Scientist: Which surface of the target does this minibinder cover? The target is a bacterial hypervirulence associated TUDOR domain-containing protein, and the binder has 87 residues.

Target sequence: MADKEFTAGEEVSWKSHGNNVKGKVEKKITSDTEAAGRTVRASTDEPQYLVRSDKTGKDAVHKPGALRRRGK

Starting binder: GKTVDIYYYVKGDKVYVYVKYDGETLDLTVPKTGGYVEADLDTKDGTVTIEFDNKNGKYTFEYYVYDKKNDKDYYTSSTTDKAKRLN

Predicted starting complex, target first:
């Protein structure tokens, strides 16, 4: 299983505001779109992920290298 | 290691932010009136997550670097004076 590919509903963490934020993958983004308040550049070869914070419910978009899988 | 370079300028109704790391570049914008963005610059040697917050013209830049070669994370918190204003 590749560590750099995630699925919707998967529990992940990322760094934000000096903390390790916990949340879930909402969807995989494979084309240019507007999300989390910005233009997101993506393709099938270079996807990004819409994630949602468990604590705040806020959305963010991150590349695979910024995400860590949790809840094994 | 490698350095993170951050540049910004204000034009029209937006703040434009450029982040350079490991030979790659990330472009971001937020409204001049205020806003928050975060995004990643993913490279072969590492990943930079940049956070930019504009609170009524007060800018905060934060970034995290994951160094893949050394399997280490680095965090830097700064105010506007650590990024280079181009105008």
């Amino acid at each position: 299983m590749a560590d750099k590919e995630f699925t919707a509903g998967e529990e992940v963490s990322w760094k934000s505001h000096g903390n390790n934020v916990k949340g879930k993958v909402e969807k995989k983004i494979t084309s240019d779109t507007e999300a989390a308040g910005r233009t997101v550049r993506a393709s099938t070869d270079e996807p990004q992920y819409l994630v949602r914070s468990d604590k705040t419910g806020k959305d963010a978009v991150h590349k695979p290298g910024a995400l860590r899988r949790r809840g094994k | 290691g490698k350095t993170v370079d951050i540049y910004y300028y204000v034009k029209g109704d937006k703040v434009y932010v450029y982040v350079k790391y490991d030979g790659e570049t990330l472009d971001l914008t937020v409204p001049k009136t205020g806003g928050y963005v975060e995004a990643d610059l993913d490279t072969k040697d590492g990943t930079v997550t940049i956070e930019f917050d504009n609170k009524n013209g007060k800018y905060t830049f934060e970034y995290y670097v994951y160094d893949k070669k050394n399997d280490k994370d680095y965090y830097t918190s700064s105010t506007t004076d650590k990024a280079k204003r181009l105008n």

Colleague: It covers a largely polar patch, including the target's K15 to G18 stretch, R38 and H62 on strands, K63 in a loop, and the helical G65 and A66. The binder meets it with strands, chiefly its fourth. All the structures and effects on binding discussed here are computed, not measured.

Scientist: What does Y64S do, on the binder's sixth strand?

Colleague: It is predicted to impair binding severely. The tyrosine lies against the target's K15, S16 and G18 and hydrogen-bonds to the backbone of H17 and G18. The mutant has no reliable bound arrangement, probably because serine keeps a hydroxyl but lacks the ring's reach and surface.

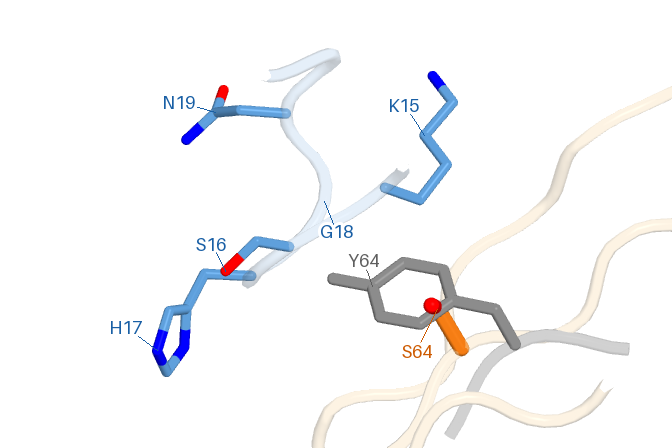
Y64S is shown by target K15 to N19, with the old side chain gray, the new one orange and the target's residues blue. Dashes in these pictures mark polar contacts in a single prediction; the discussion ignores those that don't recur across predictions.

Scientist: And D40E, on the fourth strand?

Colleague: Predicted affinity falls sharply. The aspartate hydrogen-bonds to the target's H62 and the backbone of K63, and touches both along with A66. With glutamate, the binder cannot be placed with confidence. The charge is the same, so the extra methylene probably spoils a close fit.

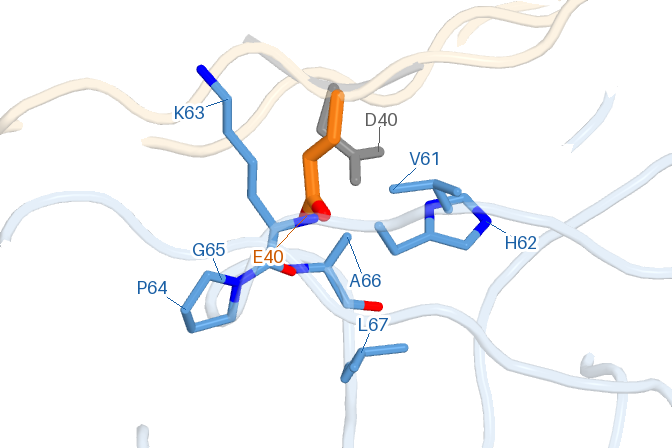
D40E is laid onto the parent's pose, beside target V61 to L67.

Scientist: How about T47N, on the fifth strand?

Colleague: The modelled interface deteriorates. Threonine rests on the target's G65 and A66, whereas asparagine finds no lasting partner. The binder shifts, taking its A39 off target R38 and its Y75 off target G18. Threonine's methyl group may suit that small helical surface better than a polar amide does.

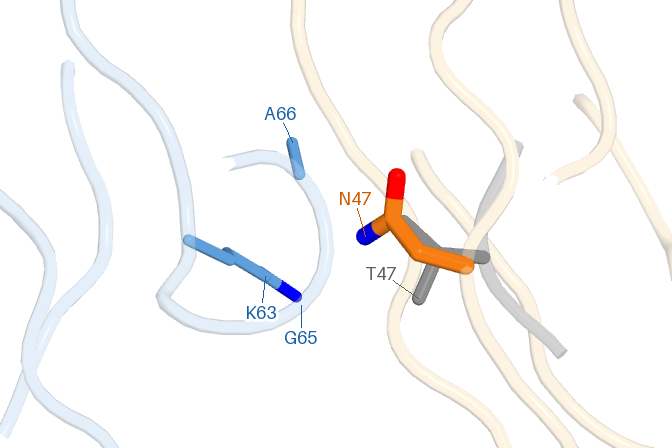
T47N appears with target K63, G65 and A66.

Scientist: What happens with D45K, in a loop?

Colleague: Predicted binding is improved, and this mutant becomes the parent, the design that further substitutions build on. Neither side chain holds a steady contact with the target. Elsewhere, target S16 gains hydrogen bonds from binder Y36 and E38 and loses one from E51, while binder V37 meets target G37. The charge reversal seems to act indirectly, but the contacts don't show how.

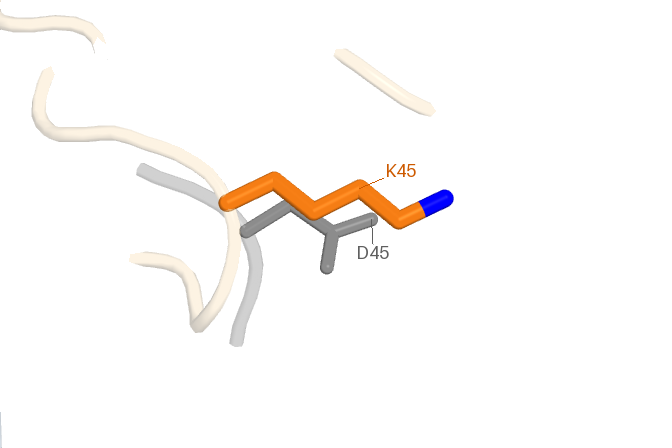
D45K is shown with no target residue near enough to draw.

Scientist: With that in place, what about D42G on the fourth strand?

Colleague: It is expected to be a much weaker binder. The aspartate only grazes the target's K63 and G65, yet the mutant has no dependable placement. Such light contacts hardly explain that. Glycine may instead loosen the strand, since it allows the backbone much more freedom.

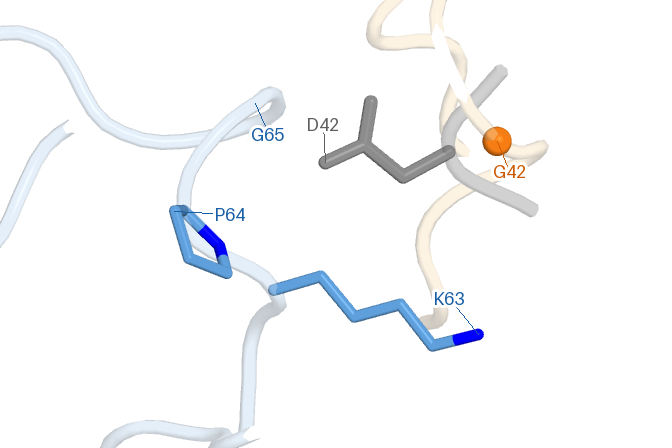
D42G is overlaid on the parent's pose, near target K63, P64 and G65.

Scientist: And the loop substitution S77Y?

Colleague: Predicted affinity rises, so the parent now carries D45K/S77Y. Neither serine nor tyrosine touches the target consistently. However, the binder's third strand gains contacts: D27 lies against target R41, and T29 against target T39, with a backbone hydrogen bond too. Binder D40 loses a backbone hydrogen bond to target K63. The broader footprint may be the benefit, though its link to the tyrosine is unclear.

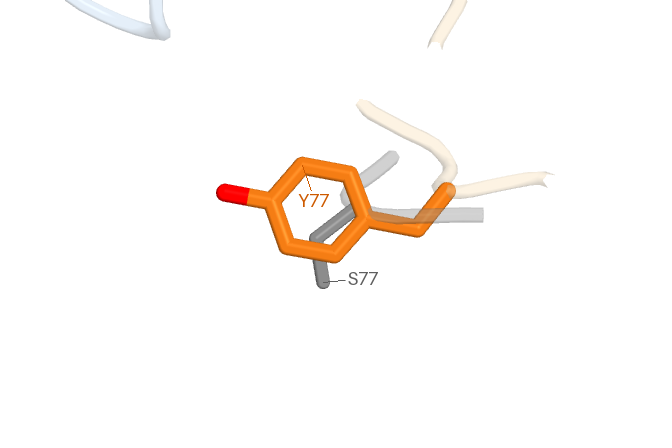
S77Y is shown with no target residue within drawing range.

Scientist: What does E38M do, on the fourth strand?

Colleague: Predicted binding is reduced. Glutamate hydrogen-bonds to the target's S16 and H62 and sits against A60 and H62. Methionine touches S16 and H62 and keeps the backbone bond to target R38, but makes neither side-chain hydrogen bond, which is the likely cost. Binder E51 regains its bond to target S16, while binder D27 stops resting on target R41.

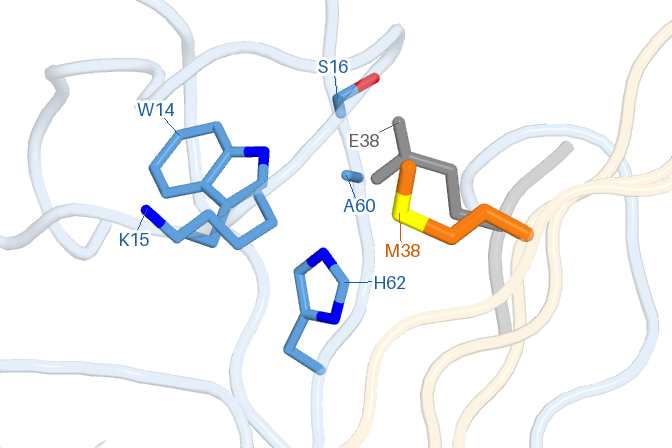
E38M is seen with target W14, K15, S16, A60 and H62.

Scientist: And Y36K, along the same strand?

Colleague: The modelled interface deteriorates badly. The tyrosine hydrogen-bonds to target S16 and leans on target H17, and with lysine no convincing complex emerges. A flexible cation is probably a poor replacement for a flat ring against histidine.

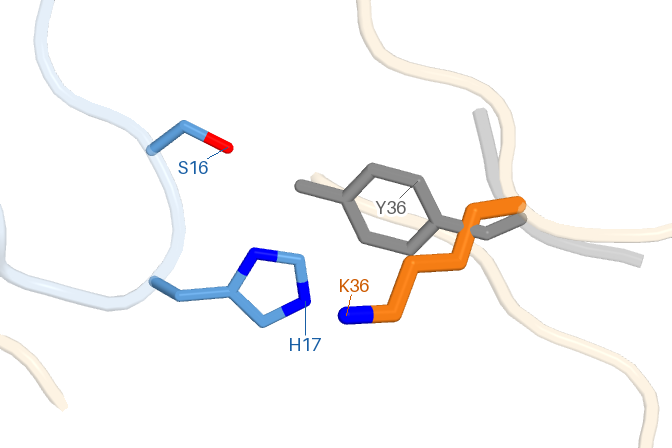
Y36K is placed on the parent's pose, next to target S16 and H17.

Scientist: How does D73N fare, on the seventh strand?

Colleague: It is predicted to impair binding. In the parent, this aspartate forms salt bridges with the target's K15 and R68. Asparagine, similar in size but neutral, keeps neither, which suggests that the charge matters. Binder V30 also leaves target R38, and new contacts from binder Y64 to target H17 and G18 don't make up the difference.

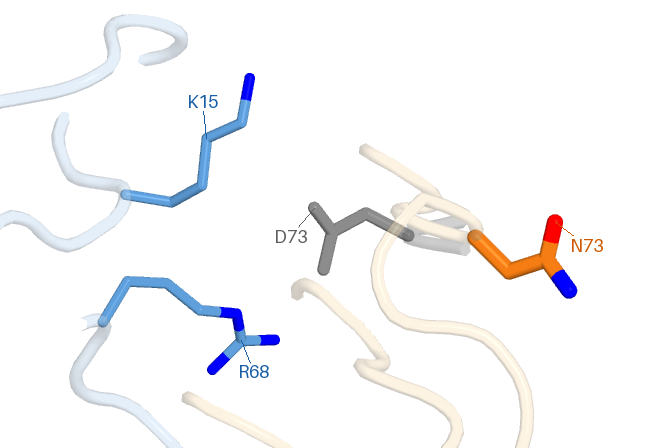
D73N is drawn with target K15 and R68.

Scientist: What about D27S, on the third strand?

Colleague: Predicted affinity falls. The aspartate lies against target R41 and forms a salt bridge with it, while the shorter, uncharged serine has no stable contact. Binder V30 again loses target R38. Binder D40 and Y64 pick up contacts, but these apparently cannot replace the ion pair.

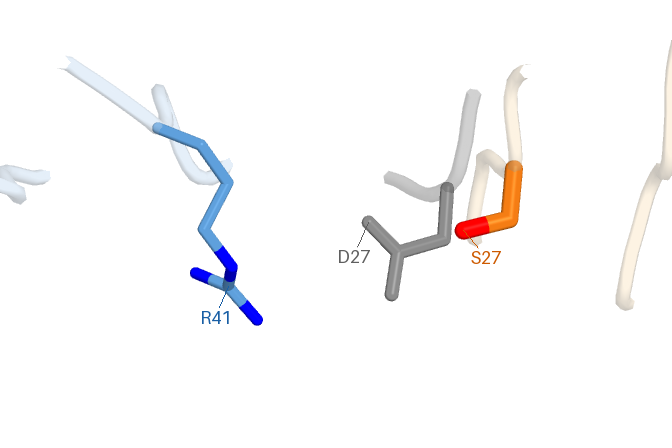
D27S is shown beside target R41.

Scientist: Back on the fourth strand, what does E38L give?

Colleague: A far weaker binder is expected, with no trustworthy bound position. Like methionine, leucine cannot supply glutamate's side-chain hydrogen bonds to target S16 and H62. Its larger penalty may come from its branched shape, which would adapt to the site less easily than methionine's flexible chain.

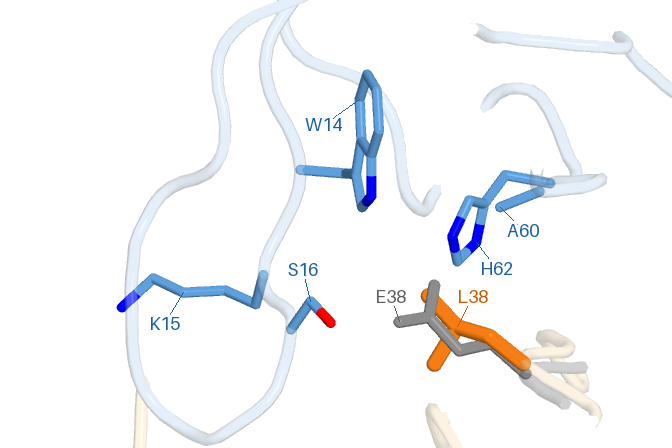
E38L is superimposed on the parent's pose, with target W14, K15, S16, A60 and H62.

Scientist: And Y75F, on the seventh strand?

Colleague: Predicted binding is reduced. The tyrosine has no persistent target contact in this parent, and phenylalanine just brushes target G18. Binder Y64 gains contacts with target H17 and G18, but binder T29 loses its backbone bonds to target T39, and D27 its packing against target R41. Why removing a hydroxyl disturbs the third strand is not evident.

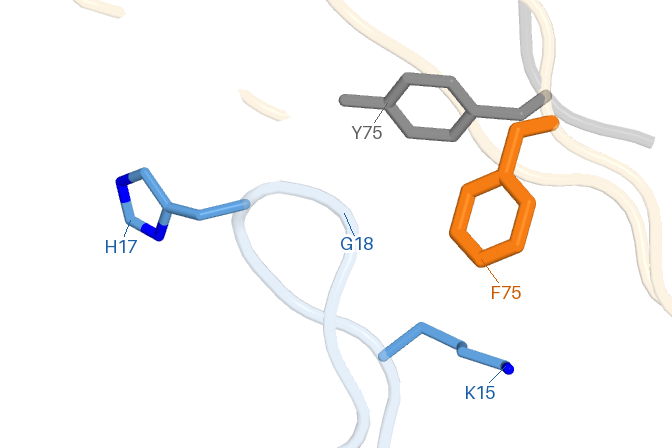
Y75F appears alongside target K15, H17 and G18.

Scientist: What comes of V17L, on the second strand?

Colleague: Predicted affinity falls steeply. Neither residue engages the target steadily, yet the binder moves. Its T29 trades backbone pairing with target T39 for target G37, and its D27 slips off target R41. Binder L28 and L41 find target R38 and K63, respectively. The larger leucine may alter the binder's own packing and so misalign the strands.

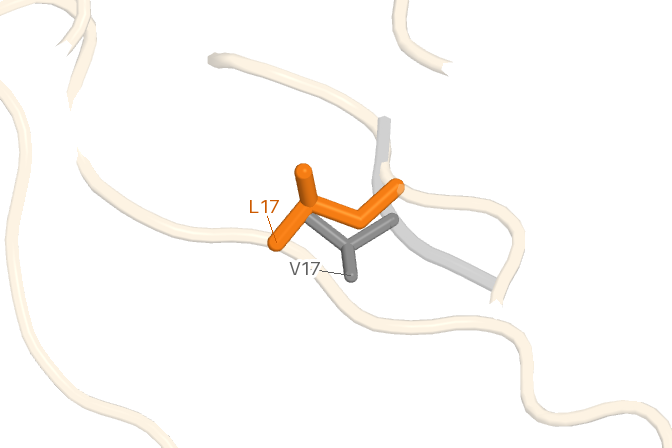
V17L is shown with the parent laid onto the new pose and no target residue close enough to draw.

Scientist: How about Y66E, on the sixth strand?

Colleague: The modelled interface deteriorates. Tyrosine lies against target R68, and glutamate replaces that contact with a salt bridge, while binder D40 gains a contact with target A66. An exposed ion pair competes with water, so it may be worth less here than a ring against the arginine.

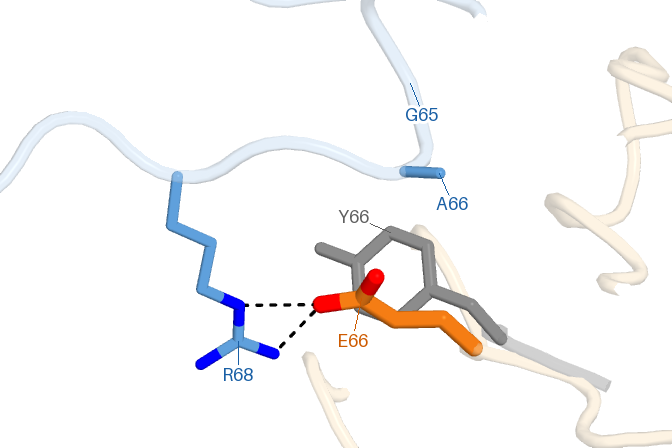
Y66E is pictured with target G65, A66 and R68.

Scientist: And Y66G at the same position?

Colleague: That is predicted to impair binding greatly. Glycine loses the contact with target R68 altogether. Binder D27 also loses target R41, and T29 its backbone pairing with target T39, although binder E51 and Y64 gain hydrogen bonds. Both mutants fit the idea that a side chain against R68 helps, preferably the ring, and glycine may also weaken the strand.

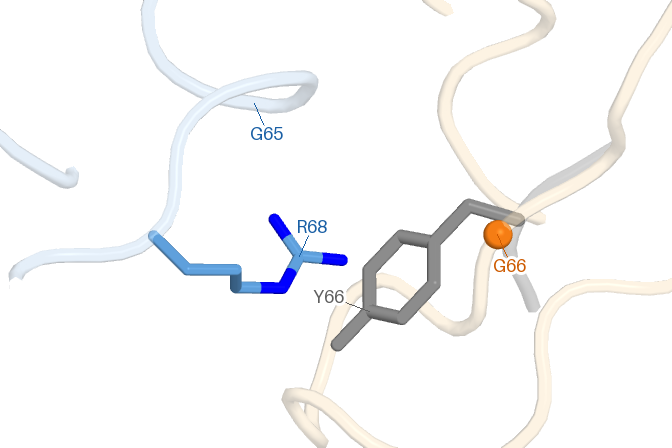
Y66G is drawn near target G65 and R68.

Scientist: What does E51L do, on the fifth strand?

Colleague: Predicted binding is strongly reduced. The glutamate hydrogen-bonds to the backbone of target H17. Leucine's side chain cannot, and it finds no steady contact as the binder adopts a different pose. That polar link may help set the binder's orientation.

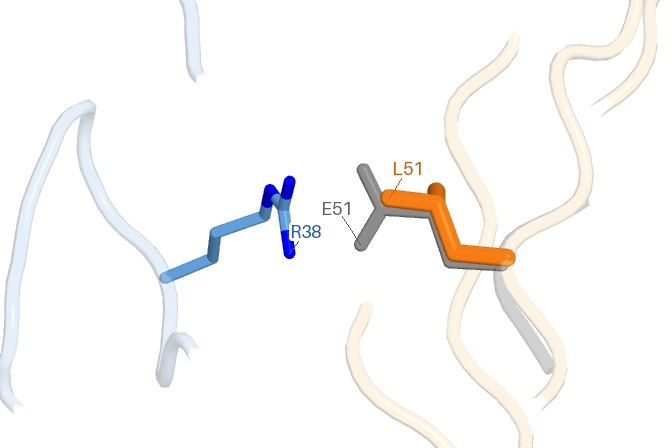
E51L is shown near target R38, with the parent laid onto the new pose.

Scientist: Which design comes out best overall?

Colleague: The one carrying D45K/S77Y, whose predicted binding is far better than the starting design's. Its interface is modelled with confidence, though neither new side chain steadily touches the target.

Final binder: GKTVDIYYYVKGDKVYVYVKYDGETLDLTVPKTGGYVEADLDTKKGTVTIEFDNKNGKYTFEYYVYDKKNDKDYYTYSTTDKAKRLN

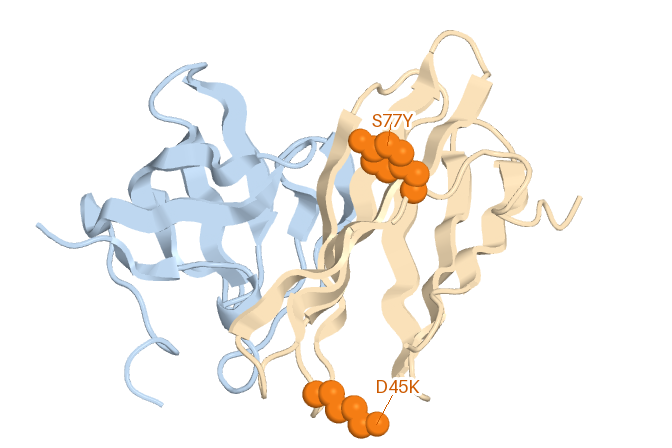
The whole complex shows the target in pale blue and the binder in pale orange, with the D45K/S77Y side chains as orange spheres.

Scientist: So what does this target want from a binder?

Colleague: The predictions favor strands that present well-placed acids and aromatic rings. Among the binder's acids, D27 pairs with target R41, and D73 with target K15 and R68. E38 hydrogen-bonds to target S16 and H62, the short D40 to target H62 and K63, and E51 to the backbone of target H17. Tyrosines are favored at binder positions 36 and 64, against the target's K15 to H17 stretch, and at 66, against its R68. Binder T47 suits the small helical residues, and T29's backbone pairs with target T39.

The predictions argue against neutralizing those acids, lengthening D40, giving up the rings or putting glycine into these strands. Positions without steady target contacts count as well: the models prefer the binder's V17 and Y75 to close relatives, and favor K45 and Y77 in its loops.